# Design review: a nanobody against a BrnT family toxin

The surface under review belongs to a BrnT family toxin from Curvibacter. It takes in two helical stretches and the loop between them, along with neighboring strands and a short turn, and it mixes charged side chains with nonpolar ones. The binder is a nanobody (VHH).

Target sequence: MVELEYDLLKNEANIRDRGLSYEWVRQFDFESSLIWQDTRQHYSEARYIALGLIGSRAHVVVYAETDRGIRVISFRKANHREQRRYEQETQSRNG

Starting nanobody: QVQLVESGGGLVQAGGSLRLSCAASGYTISDSDVGWFRQAPGKEREGVAAMWADDDQPLYADSVKGRFTISRDKGKNTVYLQMDSLKPEDTATYYCAANFELPGGTDVSHWGQGTQVTVSS

In silico complex, binder last:
């Protein structure tokens, strides 16, 4: 069973500022998402960036793996550029 | 300017039902992602339900799935939360939120004033 962890204060801020609860990540489709390792900084643990769907809308999840699941570091809707990247990269397998 | 006004809260006994409404003005609600959130005294705000602008497939918190239903009426520019099988732990102030993207992909959140729901045992 995959468990979801996150910082409560970060979740509160995300709800306040973006209207997005980190709990919605439970419905993120990791299997169809584009995932890469976050190398923007030297982190004490490996971090990953996933670009994928909740429903039909693309989102971005930054997370770390834990013993029992994942820890959400940030969560937001995909911007216009990221939405296009997702569409282009997933559509290439059809054509 | 955007305004959101919640209504439909009240006192209800456990097992009962309420329907919350969120009337939007200043823009068309179908152009935004919408959601319901709640906050009980001494607790953090939590997401209850959401619906994306271009997708009528709703999202629910596990604690309310099967009991609550989010919907929207584009003709009335209104979002609803039907709450069935209410429990005392559902007692909270319920808030409607609307989110839309600005040019460049930045989200903007607008919040209603909230409506109180109290579920007695």
């Amino acid at each position: 069973m995959v468990e979801l962890e996150y910082d409560l204060l970060k979740n509160e801020a995300n709800i306040r500022d973006r209207g997005l609860s980190y709990e919605w990540v439970r419905q993120f489709d990791f299997e169809s998402s584009l995932i890469w390792q976050d190398t923007r900084q030297h982190y004490s643990e490996a971090r990953y960036i996933a670009l994928g769907l909740i429903g039909s809308r693309a989102h971005v999840v930054v997370y770390a793996e834990t013993d029992r699941g994942i820890r959400v570091i940030s969560f937001r809707k995909a911007n216009h550029r990221e939405q296009r990247r997702y569409e282009q990269e997933t559509q290439s397998r059809n054509g | 300017q955007v305004q959101l006004v919640e209504s439909g809260g009240g006192l209800v006994q456990a097992g009962g039902s309420l329907r919350l409404s969120c009337a939007a003005s200043g823009y068309t609600i179908s152009d935004s992602d919408v959601g319901w959130f709640r906050q009980a005294p001494g607790k953090e705000r939590e997401g209850v339900a959401a619906m994306w602008a271009d997708d009528d497939q709703p999202l629910y918190a596990d604690s309310v799935k099967g009991r609550f239903t989010i919907s929207r009426d584009k003709g009335k520019n209104t979002v609803y939360l039907q709450m069935d099988s209410l429990k005392p732990e559902d007692t909270a102030t319920y808030y409607c939120a609307a989110n839309f993207e600005l040019p460049g992909g930045t989200d903007v959140s607008h919040w209603g004033q909230g409506t109180q729901v109290t579920v007695s045992s």

All structures and binding outcomes here are computed, and none has been measured. Residues are numbered sequentially along each chain, not by an antibody scheme. Each candidate alters the working design, meaning the best so far, and is compared with it. The first working design is the starting nanobody, which cannot be placed on the target with confidence.

## 1. G105→Y

The change G105→Y, in the binder's CDR3 loop, is predicted to bind worse. It replaces the most flexible residue with a large aromatic one. Neither version settles into a reliable position on the target, so there are no contacts to explain the difference. The starting nanobody remains the working design.

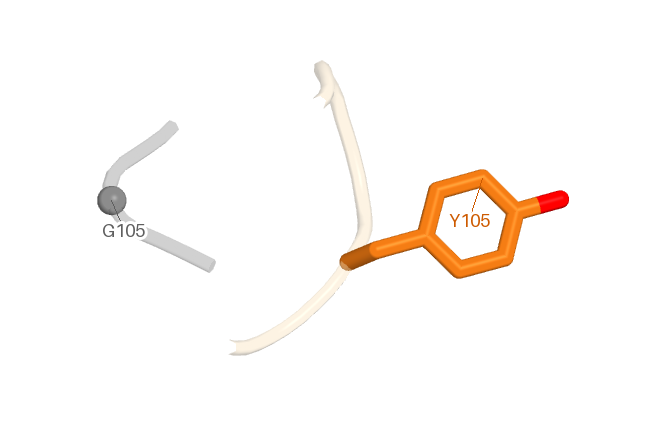
G105→Y with the old binder laid onto the new pose, the old side chain gray and the new one orange; target residues are blue in close-ups, but none is near enough to appear here. These views use one predicted model apiece and draw its polar contacts as dashes; the text goes by what most predictions agree on, which may be fewer bonds.

## 2. N99→T

With N99→T, near the start of CDR3, predicted affinity increases sharply. The asparagine version has no dependable pose, whereas T99 hydrogen-bonds to the backbone of target R18 and rests against that residue. Threonine carries a hydroxyl and a methyl on a short, branched side chain, which probably suits a close approach to the end of this target helix. The change enters the working design.

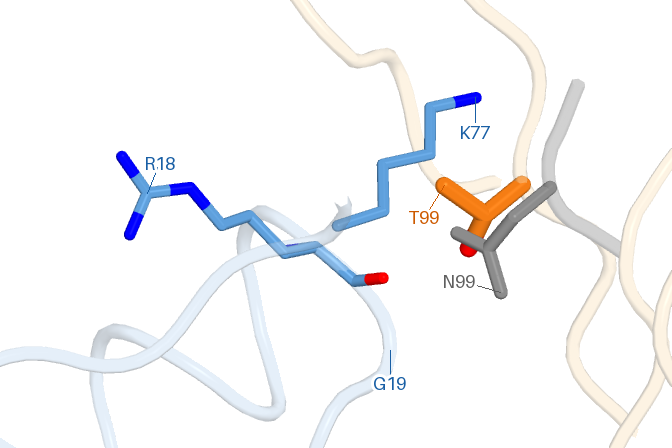
N99→T beside target R18, G19 and K77.

## 3. G105→Y with T99 present

On this background, G105→Y in CDR3 is computed to be strongly unfavorable. The glycine makes no lasting contact with the target, yet with tyrosine the complex can no longer be modelled reliably. Both tests of this change suggest that the loop needs glycine's flexibility or small size here. G105 stays.

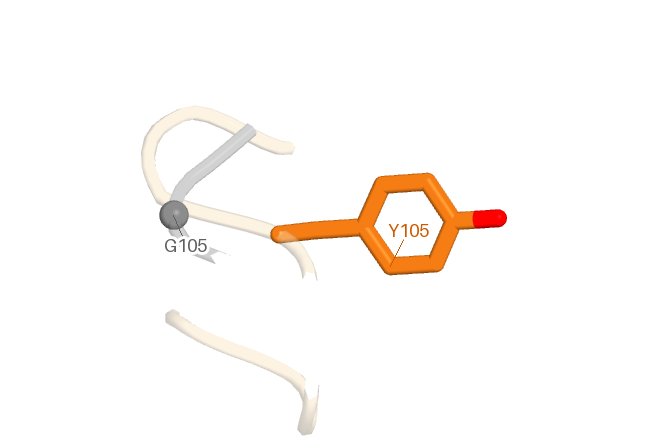
G105→Y, with no target residue near enough to be drawn.

## 4. L59→F

The candidate carrying L59→F, in CDR2, is predicted to bind much worse. Leucine lies against target I54, and phenylalanine touches both I54 and target W24. Elsewhere, binder E101 loses its salt bridge to target K77 and binder D33 forms one. The rigid ring may be too bulky for this nonpolar patch, shifting the binder even as it adds a contact. Leucine is retained.

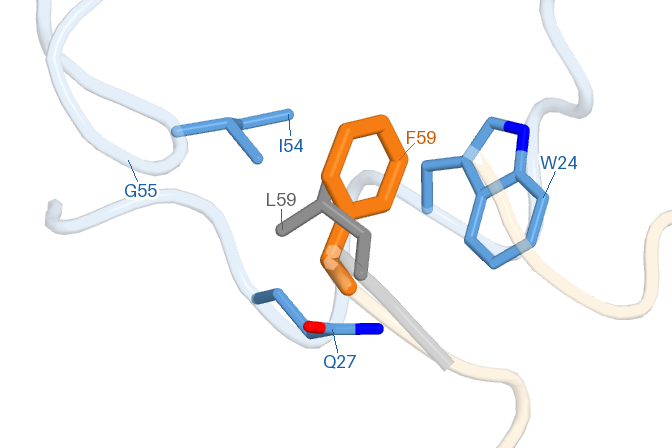
L59→F among target W24, Q27, I54 and G55.

## 5. G104→D

Predicted affinity increases when CDR3 takes G104→D. Neither residue touches the target consistently, so contacts do not explain the gain. Aspartate might restrain the loop or complement the basic target residues in this region, but both ideas are conjecture. D104 is carried forward.

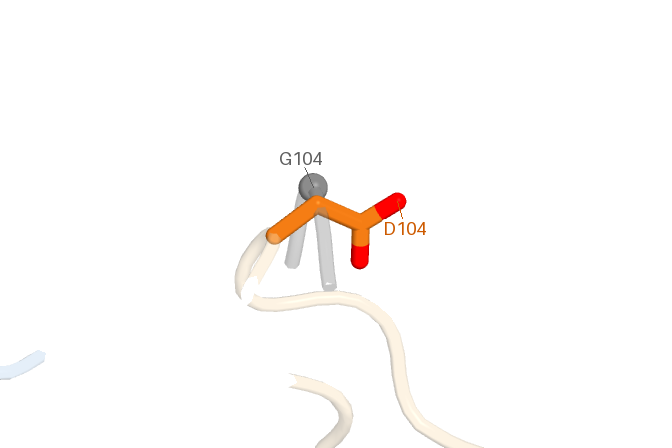
G104→D, with no target residue within drawing range.

## 6. Q57→F

In CDR2, Q57→F leaves predicted binding about the same. Glutamine has no regular partner, while phenylalanine lies over target I54 and G55, where a strand runs into the turn. Binder L59 also gains contact with target Q27, but binder D107 loses its salt bridge to target K77. The gains and the loss may cancel. The working design keeps Q57.

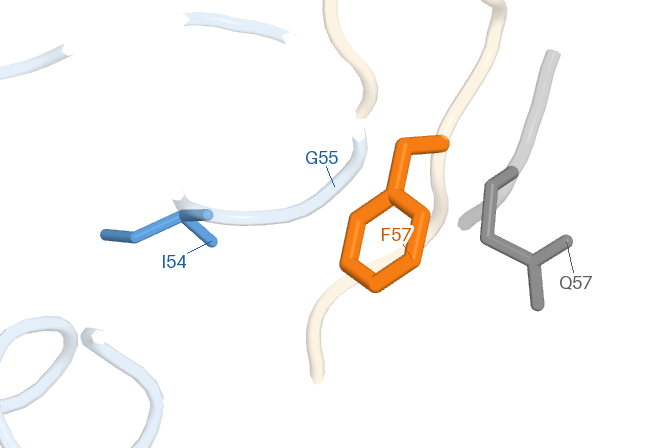
Q57→F next to target I54 and G55.

## 7. D56→E and S109→T

Together, D56→E in CDR2 and S109→T in CDR3 are computed to be favorable. Binder position 56 has no persistent target contact with either acid. T109 preserves serine's hydrogen bond to the backbone of target D17, and binder L59 picks up target Q27. Threonine's extra methyl could steady the hydroxyl, but neither change is tested alone, so the credit cannot be divided. Both join the working design.

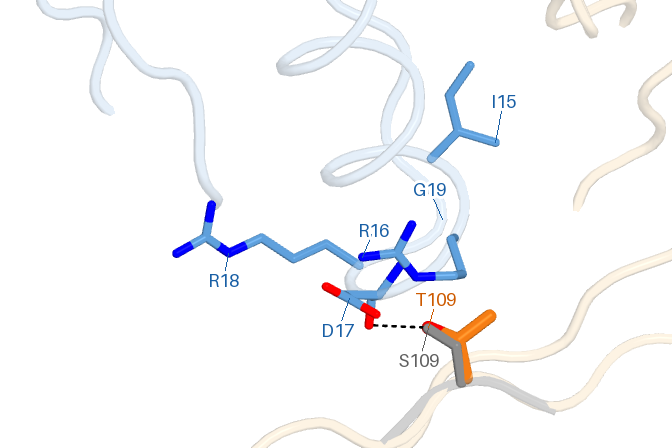
S109→T alongside target I15, R16, D17, R18 and G19.

## 8. L59→I

The CDR2 change L59→I makes little difference to predicted affinity. Isoleucine keeps leucine's contacts with target Q27 and I54 and adds target W24. Phenylalanine also reaches W24 and fares far worse, so a medium aliphatic shape seems to matter more than touching that ring. L59 remains.

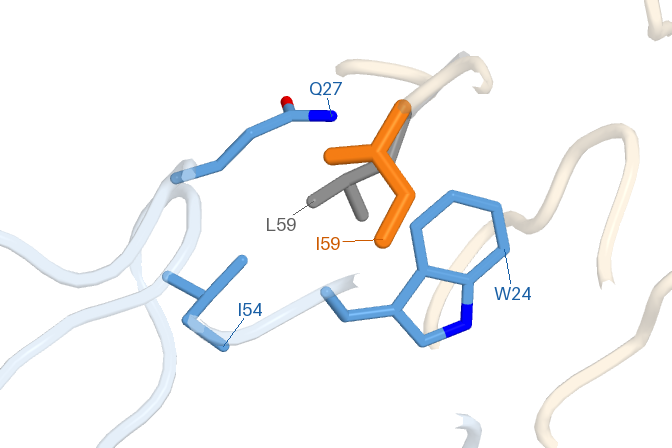
L59→I with target W24, Q27 and I54.

## 9. D54→R and D55→E

A candidate combining D54→R and D55→E in CDR2 is predicted to bind about as well as the working design. Binder position 54 stays clear of the target despite the charge reversal. Binder D55 sits against target S56 and hydrogen-bonds to both its side chain and its backbone, and the longer glutamate gives up only the backbone bond. This edge of the interface appears tolerant, although opposing effects could be hidden in the pair. Neither change is adopted.

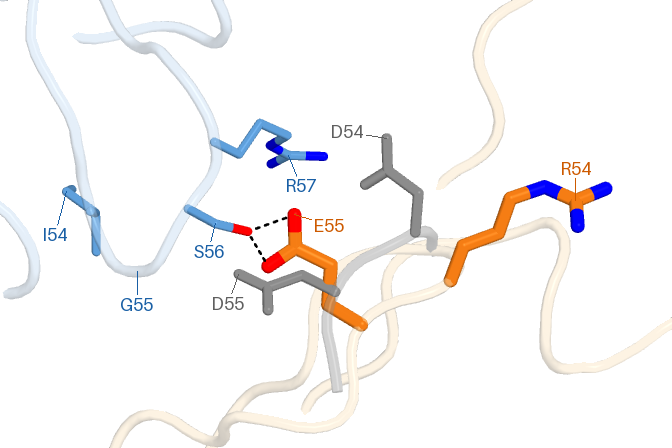
D54→R and D55→E near target I54, G55, S56 and R57.

## 10. W52→G

Predicted affinity decreases steeply with W52→G in CDR2. The tryptophan nestles among target L20, I54, R57 and H59 and hydrogen-bonds to the backbone of I54, and glycine keeps none of this. Binder D55 also loses its hydrogen bonds to target S56. Binder E56 now bonds to that serine and binder D33 forms a salt bridge with target K77, but these do not compensate. The indole, a broad surface with its own hydrogen-bond donor, likely anchors the loop. W52 stays.

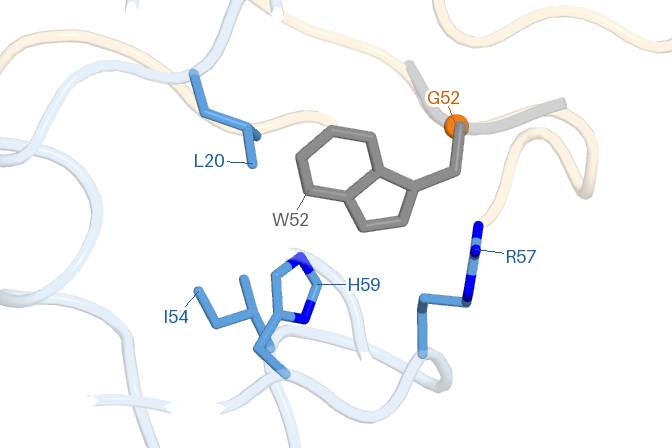
W52→G at the site formed by target L20, I54, R57 and H59.

## 11. T109→N

The CDR3 change T109→N is predicted to bind far worse. Threonine's hydrogen bond to the backbone of target D17 gives way to an asparagine bond to the backbone of target R16 and contact with target R18. Binder T99 loses its bond to the R18 backbone, binder W52 leaves target L20, and binder L59 leaves target Q27, while binder D33 again pairs with target K77. The longer amide seems to pull the interface out of register. Threonine is kept.

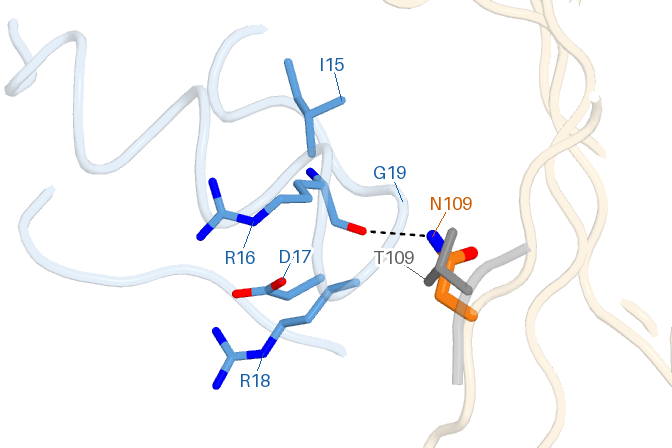
T109→N against target I15, R16, D17, R18 and G19.

## 12. T99→E

Making T99→E in CDR3 is computed to be highly unfavorable. Threonine hydrogen-bonds to the backbone of target R18, whereas the glutamate version has no trustworthy pose. An acid near an arginine may look attractive, but a carboxylate cannot donate a hydrogen bond to backbone oxygen. Since asparagine can donate and also fares poorly, a compact shape probably matters too. T99 remains.

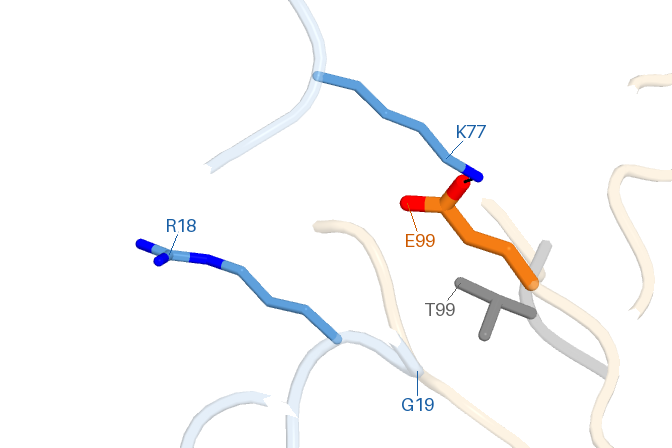
T99→E near target R18, G19 and K77.

## 13. A50→L

With A50→L at the base of CDR2, the nanobody is predicted to bind much worse. Both side chains touch target W24. With leucine, however, binder W52 and D55 lose their hydrogen bonds to the backbones of target I54 and S56, respectively, and binder D33 replaces binder D107 in a salt bridge to target K77. Alanine probably fills the available room, so a larger group acts as a wedge. A50 is retained.

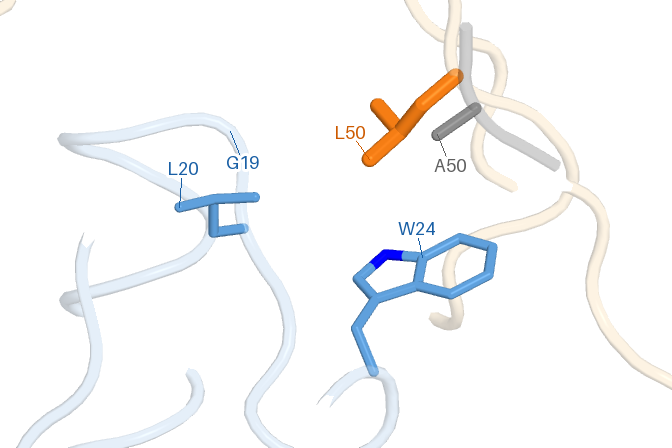
A50→L facing target G19, L20 and W24.

## 14. D107→W

Predicted affinity decreases with D107→W in CDR3. Aspartate forms a salt bridge with target K77, whereas tryptophan only leans on that lysine. A new salt bridge between binder D54 and target R57 does not offset the change. Candidate 6 loses the same K77 bridge at no net cost, so the bulk of the indole may be part of the problem. The working design keeps D107.

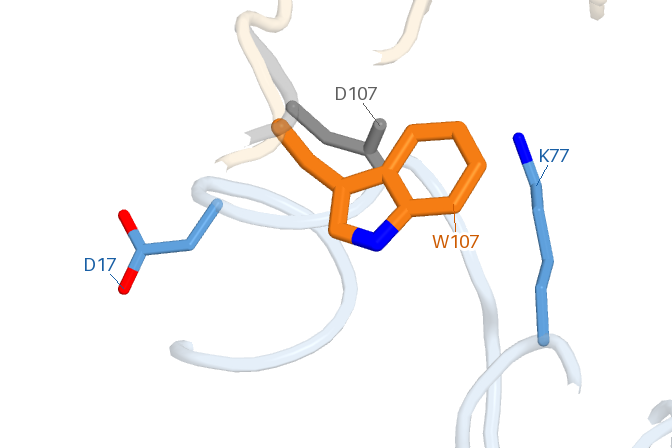
D107→W beside target D17 and K77.

## 15. L59→Y and T99→N

The pairing of L59→Y in CDR2 with T99→N in CDR3 is computed to be very unfavorable. In the working design, L59 touches target Q27 and I54, and T99 bonds to the backbone of target R18. The candidate cannot be positioned with any certainty. Either change could be responsible, since one resembles the costly phenylalanine and the other restores the starting asparagine. Both are dropped.

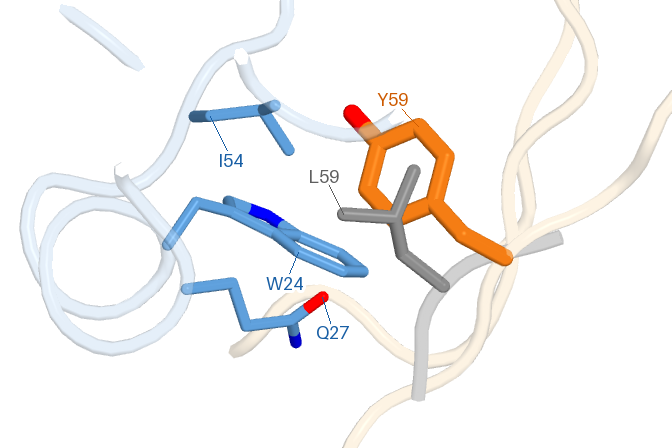
L59→Y with target W24, Q27 and I54.

## 16. D55→G and T109→W

Combining D55→G in CDR2 with T109→W in CDR3 gives a large decrease in predicted affinity. The changes remove the side chains that hydrogen-bond to target S56 and to the backbone of target D17, and no reliable pose remains. Tryptophan may well crowd a site where even asparagine fits poorly, but its effect cannot be separated from the glycine's. Neither is carried forward.

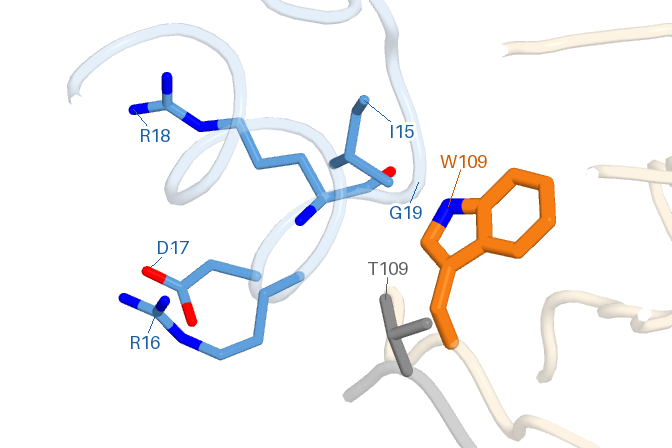
T109→W by target I15, R16, D17, R18 and G19.

## 17. D55→N

Predicted binding is essentially unchanged by D55→N in CDR2. Aspartate's contacts with target S56 are exchanged for a hydrogen bond to the backbone of target G55. Binder Q57 takes over bonding to S56, and binder L59 loses target Q27. The target's turn apparently accepts several polar arrangements and does not require a negative charge here. D55 stays.

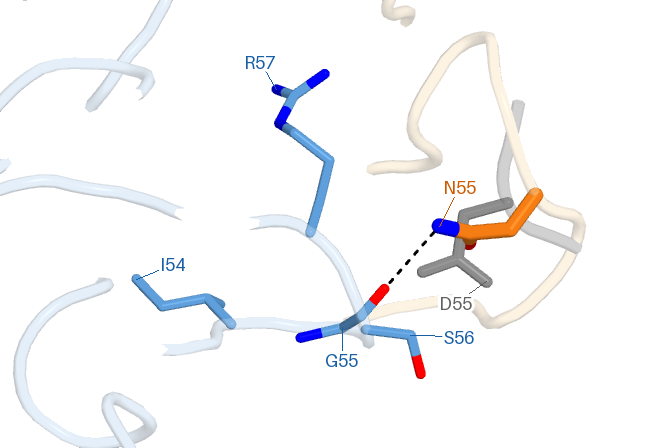
D55→N at target I54, G55, S56 and R57.

## 18. Q57→F and D107→P

The candidate with Q57→F in CDR2 and D107→P in CDR3 is predicted to bind better. The previously unengaged binder position 57 now covers target I54 and G55. Proline gives up aspartate's salt bridge to target K77 and sits against target R18, while binder D54 moves against target R57 and forms salt bridges with both R57 and K77. Proline may stiffen CDR3 as D54 takes over the charge pairing. Q57→F alone is neutral on an earlier background and D107→P is never isolated, so the gain belongs to the pair. Both are adopted.

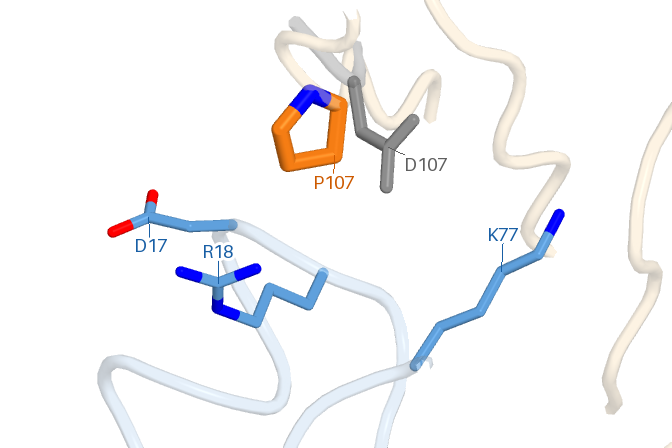
D107→P among target D17, R18 and K77.

## The resulting design

Candidate 18 is the best design overall, carrying D56→E, Q57→F, N99→T, G104→D, D107→P and S109→T. It is predicted to bind far better than the starting nanobody, and its interface is modelled with confidence.

Final sequence: QVQLVESGGGLVQAGGSLRLSCAASGYTISDSDVGWFRQAPGKEREGVAAMWADDEFPLYADSVKGRFTISRDKGKNTVYLQMDSLKPEDTATYYCAATFELPDGTPVTHWGQGTQVTVSS

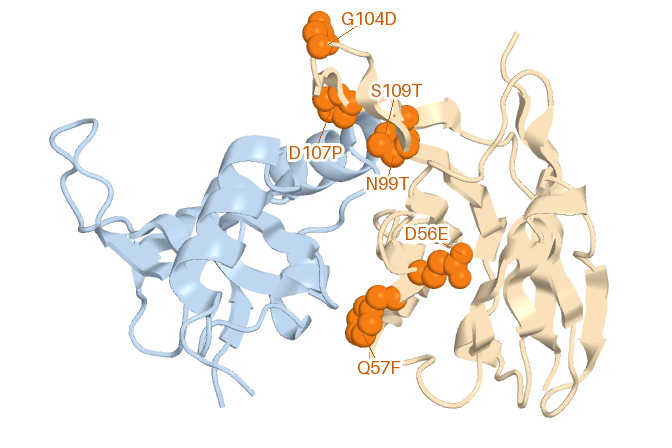
The whole final complex, with the target pale blue, the binder pale orange and the side chains that differ from the start as orange spheres.

## What this target wants from a binder

Along target R16 to G19, the predictions favor short hydroxyl side chains that reach the backbone. Binder T99 bonds to R18, and T109 bonds to D17 and G19, with P107 resting on R18. The nanobody framework adds support: W111 touches target I15 and R16 and bonds to the R16 backbone, F37 meets target I15 and G19, and E44 meets target L8. These framework positions are untested.

Around target L20, W24 and I54, the predictions favor closely matched nonpolar groups. That means tryptophan at binder position 52, a small residue such as alanine at 50, and leucine or isoleucine at 59. Binder F57 extends this coverage to target G55, and the backbone of binder Y60 bonds to target Q27.

Target R57 and K77 draw acidic partners, which in the final model are binder D33 and D54 for R57, and binder D54 and E101 for K77. These pairings shift between candidates, and a new salt bridge is no guarantee of better predicted binding. Binder position 55 accepts several polar side chains near the target's turn, and aspartate is favored over glycine at binder position 104 for reasons the contacts do not reveal.

On the binder, the predictions argue against removing W52, enlarging A50, placing an aromatic ring at 59 or 105, putting tryptophan at 107, or using longer side chains at 99 and 109.